An exposed phenylalanine sat on one helix of the binding site, with valine and isoleucines beside it and arginines and a lysine around the edges. The site belonged to a regulatory LuxR family protein from Dinghuibacter silviterrae, whose sequence here may be a single domain.

Target: MPMPYDVDTPYVRYTIHEHAILEASYKEDVLFITKEMAREIVAKRLALQKGQSYRLLMHAENRIHMSPAARNYFTGPEGNKGIAAVAILYDNWTQNMVTRFILLIKKPDFPMETFRDSRKAKNWLLKQDLRGIAPIIRINPAITKYGLSEKDIEIMRCMAQGLNSKEIGEELDCSPRTVEFLKNELYGKLSAVNGCALIQRANDLDLIGKNAY

Starting binder: PPNPKNMNIKELKKSIIIHSIESIKLGIQAYKVAKAGKDPERYEELINELIDSMIYISDLINELEKKL

All structures and binding effects described here were predicted, and none was measured. The 68-residue minibinder met the target through its second helix. Each round made substitutions in the template, meaning the best design up to that point.

## Round 1: S58D

With S58D, predicted binding suffered badly. The binder's S58 had hydrogen-bonded to target R63 and T94, and the variant could not be placed reliably. An aspartate near an arginine might look attractive, but it is larger than serine and cannot donate a hydrogen bond, which may have mattered here.

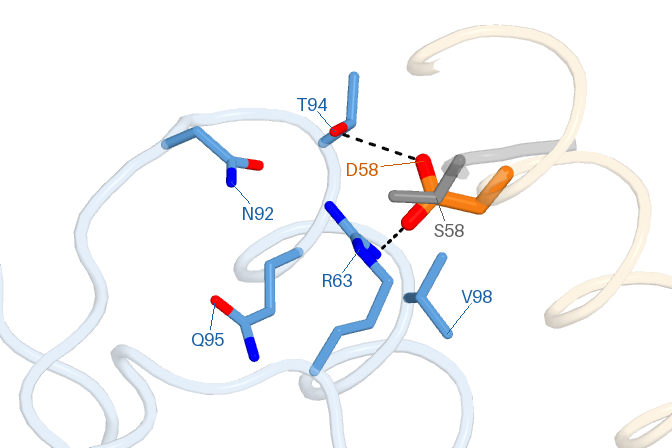
S58D near target R63 and T94, with the old side chain gray, the new one orange and target residues blue. Here and below, any dashes link polar atoms that lie close in one sampled model; the description keeps to bonds found in a majority of the models.

## Round 2: E44I and D59N

For E44I with D59N, the model expected binding to fall sharply. Binder E44 had formed a salt bridge with target K106, while binder D59 had formed one with R63 and hydrogen-bonded to H65. No dependable complex emerged. Removing both negative charges probably cost the pairings, though the blame could not be divided.

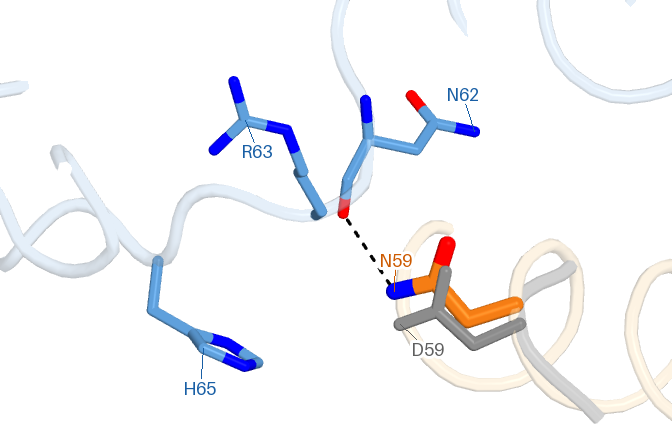
D59N beside target R63 and H65.

## Round 3: E44D and D59S

E44D and D59S together were expected to lower affinity, and the binder's position became uncertain. Aspartate kept the charge at 44 but had less reach toward target K106. Serine at 59 could still hydrogen-bond, but offered no charge to target R63. Either change might have explained the loss.

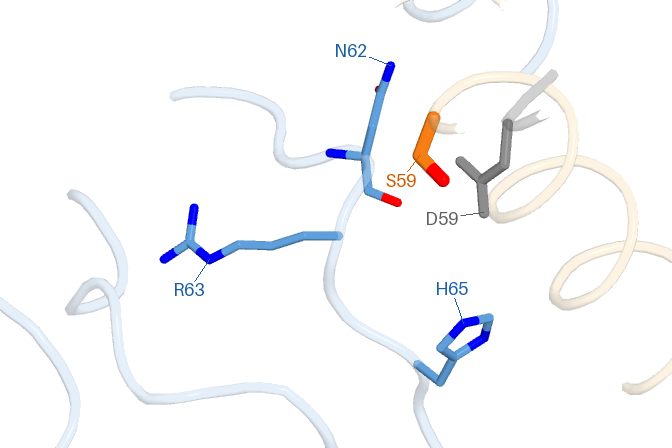
D59S beside target R63 and H65.

## Round 4: L50E

For the binder carrying L50E, predicted association was strongly disfavored relative to the template. Binder L50 had rested against target F101, and the variant found no convincing fit. A carboxylate is costly to strip of water and was probably a poor partner for that nonpolar ring.

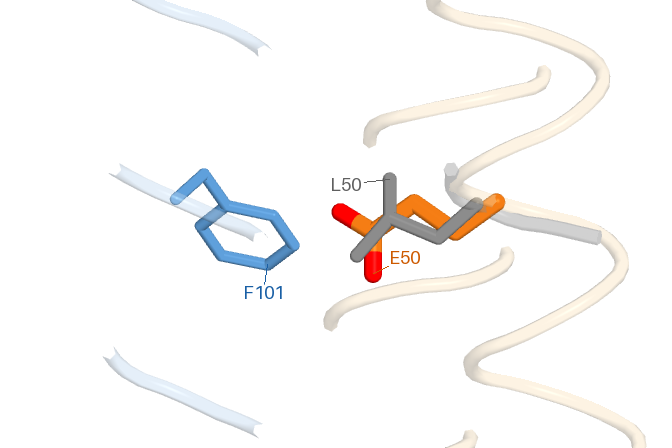
L50E near target F101, with the variant laid onto the template's pose.

## Round 5: S58L

Against the template, the S58L variant was predicted to bind far more weakly. Leucine had no hydroxyl to make the serine's hydrogen bonds to target R63 and T94, and no reliable arrangement was found. Since both a charged and a nonpolar replacement had fared badly, the position seemed to need something small and polar.

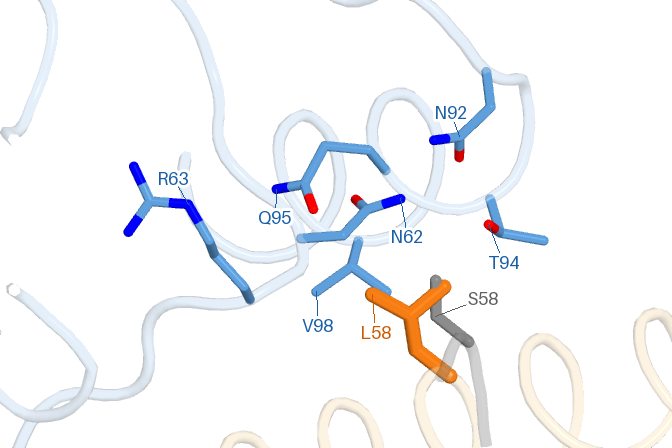
S58L among target R63, N92, T94, Q95 and V98.

## Round 6: N62S

The predicted binding call for N62S was essentially no change. The binder's N62 had only grazed target R63 and N92, whereas serine hydrogen-bonded to R63. An exposed hydrogen bond competes with water, which may be why it brought no clear benefit. The starting design remained the template.

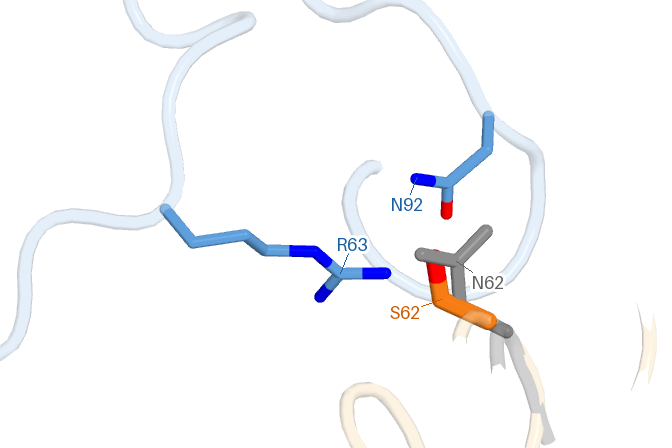
N62S near target R63 and N92.

## Round 7: I51F and E65S

With I51F and E65S, modelled binding suffered. Binder I51 had nestled against target R71, F101 and I102, while binder E65 had only brushed W93. The variant had no trustworthy placement. A rigid ring may have crowded the space that isoleucine filled, but E65S could also have contributed.

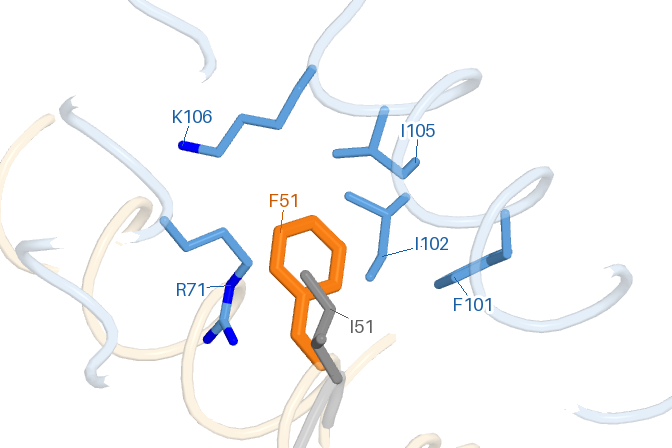
I51F among target R71, F101, I102, I105 and K106.

## Round 8: E44D and D52A

For E44D with D52A, the model expected a steep fall in binding and could not settle on a complex. Alanine removed the carboxylate that binder D52 had paired with target R71, and the side chain facing target K106 was again shortened. The loss exceeded that of round 3, which shared E44D, hinting that alanine at 52 cost more than serine at 59.

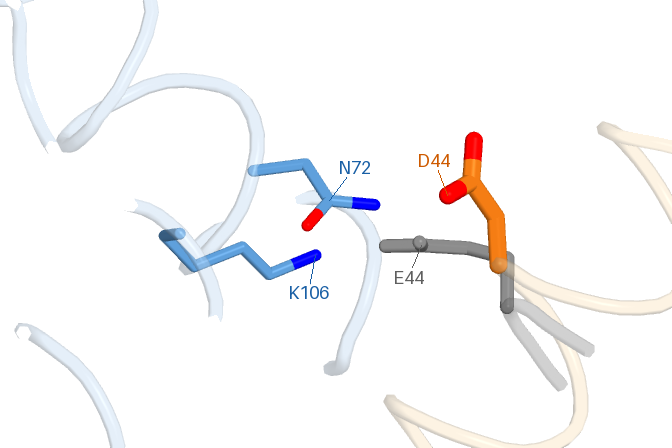
E44D near target N72 and K106.

## Round 9: I61M and E65K

I61M and E65K in the binder were expected to reduce affinity. Binder I61 had leaned on target T94, and binder E65 had lain at the fringe by W93. A more flexible side chain at 61 or the reversed charge at 65 might have been responsible, but the docking was too uncertain to tell.

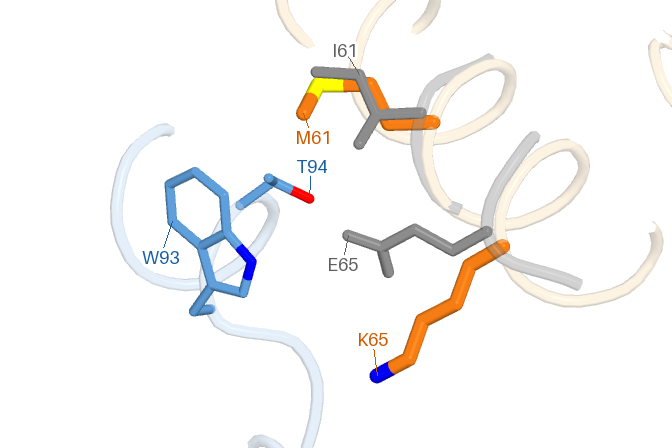
I61M and E65K near target W93 and T94.

## Round 10: I55W and N62F

For the binder carrying I55W and N62F, predicted association was favored over the template. Binder I55 had made only glancing contact with target H65, R71 and V98, whereas tryptophan settled against Q95, V98 and I102. Phenylalanine at 62 lay against target R63, previously just grazed, and binder S58 gained a backbone hydrogen bond with that arginine.

The rings probably covered surface that the smaller side chains had left open, although neither substitution was tested alone. Both entered the template.

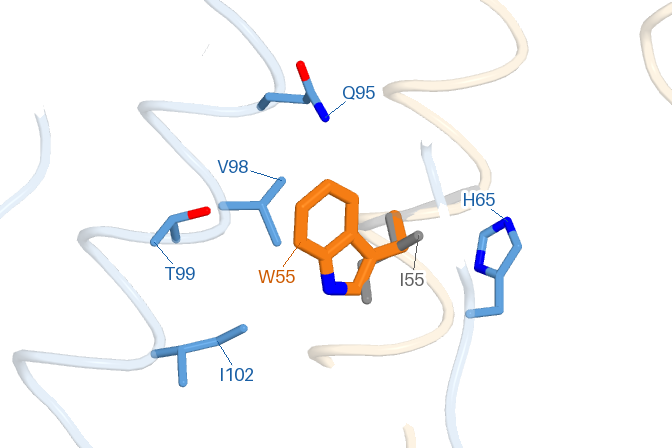
I55W near target Q95, V98 and I102, with the old binder laid onto the new pose.

## Round 11: N48Q and E65V

The variant with N48Q and E65V was predicted to bind much more weakly than the template. In the updated template, binder N48 touched target P68 and hydrogen-bonded to R71, and binder E65 hydrogen-bonded to W93. The variant's placement was unreliable. Glutamine may have been too long at 48, and a valine side chain could accept no hydrogen bond at 65.

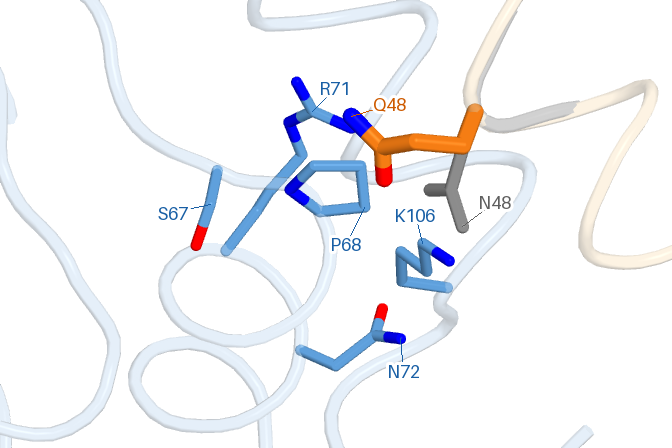
N48Q near target P68, R71 and N72, with the variant laid onto the template's pose.

## Round 12: D52E and W55M

The predicted call for D52E with W55M was a loss. Glutamate at 52 kept the salt bridge with target R71. Methionine at 55 touched target H65 and V98, but gave up the tryptophan's contacts with Q95 and I102. That reduced packing was the likelier cause, though the longer acid was not tested separately.

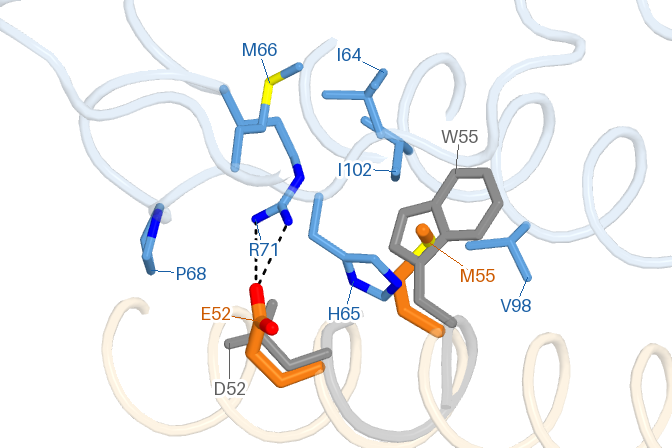
W55M and D52E near target H65, R71, V98 and I102.

## Round 13: N48D

With N48D, predicted binding improved. Aspartate kept the asparagine's contact with target P68, turned the hydrogen bond with R71 into a salt bridge, and added a salt bridge with K106 and a hydrogen bond with N72. Nearly the same shape now carried a negative charge between two positive groups, a plausible reason for the gain. N48D was carried forward.

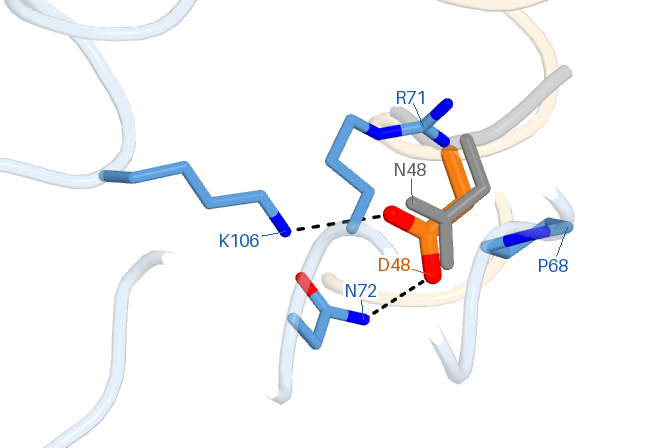
N48D among target P68, R71, N72 and K106.

## Round 14: L50D and F62W

For L50D with F62W, the model expected binding to drop heavily, and it gave no credible complex. Binder L50 had covered target F101, and binder F62 had rested on R63. An acid at 50 had already been damaging alone in round 4, so this result said little about tryptophan at 62.

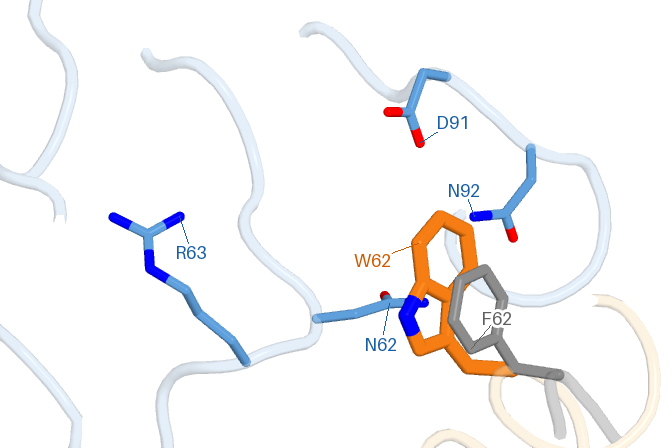
F62W near target R63, D91 and N92.

## Round 15: K14A and S23D

K14A and S23D together were expected to raise affinity. Both positions lay in the binder's first helix and made no lasting contact with the target before or after, so contacts did not explain the gain. An effect on the binder's fold or its more negative net charge was possible. Both substitutions joined the template.

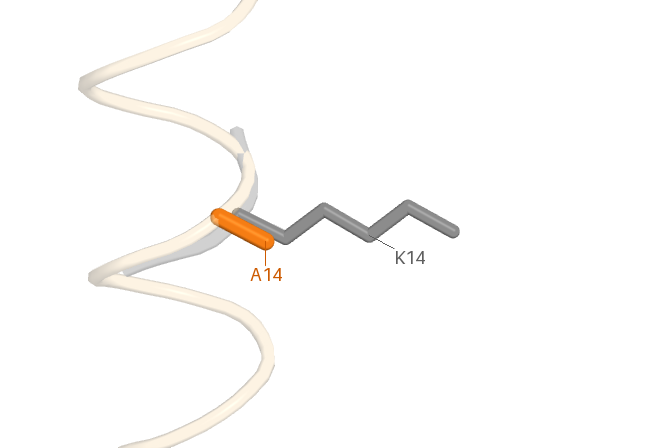
K14A, with no target residue close enough to be drawn.

## Round 16: W55F and F62M

For the binder carrying W55F and F62M, predicted association was heavily disfavored. The binder's W55 had by then reached target Y90 as well as Q95, V98 and I102. Phenylalanine kept V98 and I102 and touched R63, but lost Y90 and Q95. Methionine at 62 touched target N92 instead of R63.

Binder S58 also lost its hydrogen bonds with target R63, and binder D59 its bond with H65. The two original rings may have steadied this polar network, but their roles could not be separated.

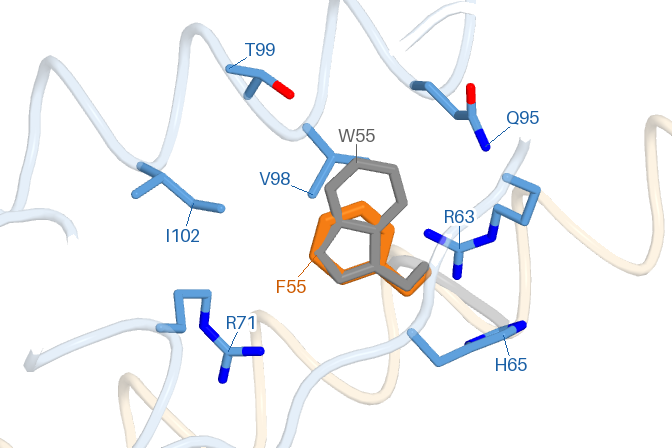
W55F near target R63, Q95, V98 and I102.

## The resulting design

The best design was the template from round 15, carrying K14A, S23D, N48D, I55W and N62F. Its predicted binding was far better than that of the start, and its interface was modelled with confidence.

Final binder: PPNPKNMNIKELKASIIIHSIEDIKLGIQAYKVAKAGKDPERYEELIDELIDSMWYISDLIFELEKKL

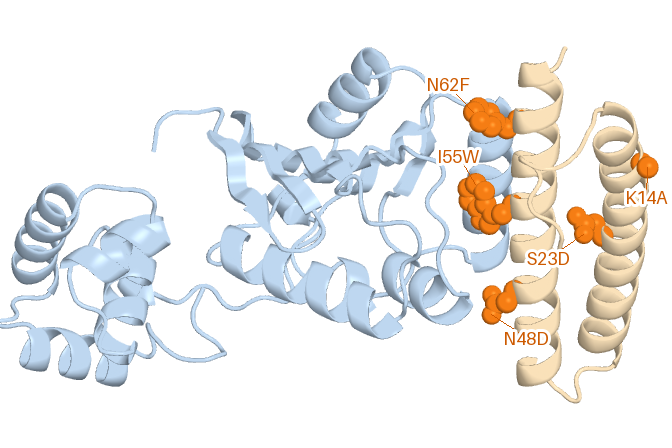
The whole final complex, with the target pale blue, the binder pale orange and the side chains that differ from the start as orange spheres.

## What the target wanted

The predictions favored a nonpolar center on the binder's second helix, with I47, L50, I51 and M54 covering target V98, F101, I102 and I105. They also favored tryptophan at binder position 55, spanning target Y90, Q95, V98 and I102, together with phenylalanine at 62 against R63.

Around that center, they favored acids facing the target's positive charges: binder E44 at K106, D48 between R71 and K106, D52 at R71 and D59 at R63. The binder's small S58 bonded to target R63 and T94, while its I61 and E65 met T94 and W93.

The clearest things to avoid were an acid at binder position 50 and a larger side chain at 58. On the weaker evidence of paired substitutions, the predictions also disfavored removing the interface acids, shortening E44, enlarging the side chains at 48 or 51, and shrinking W55.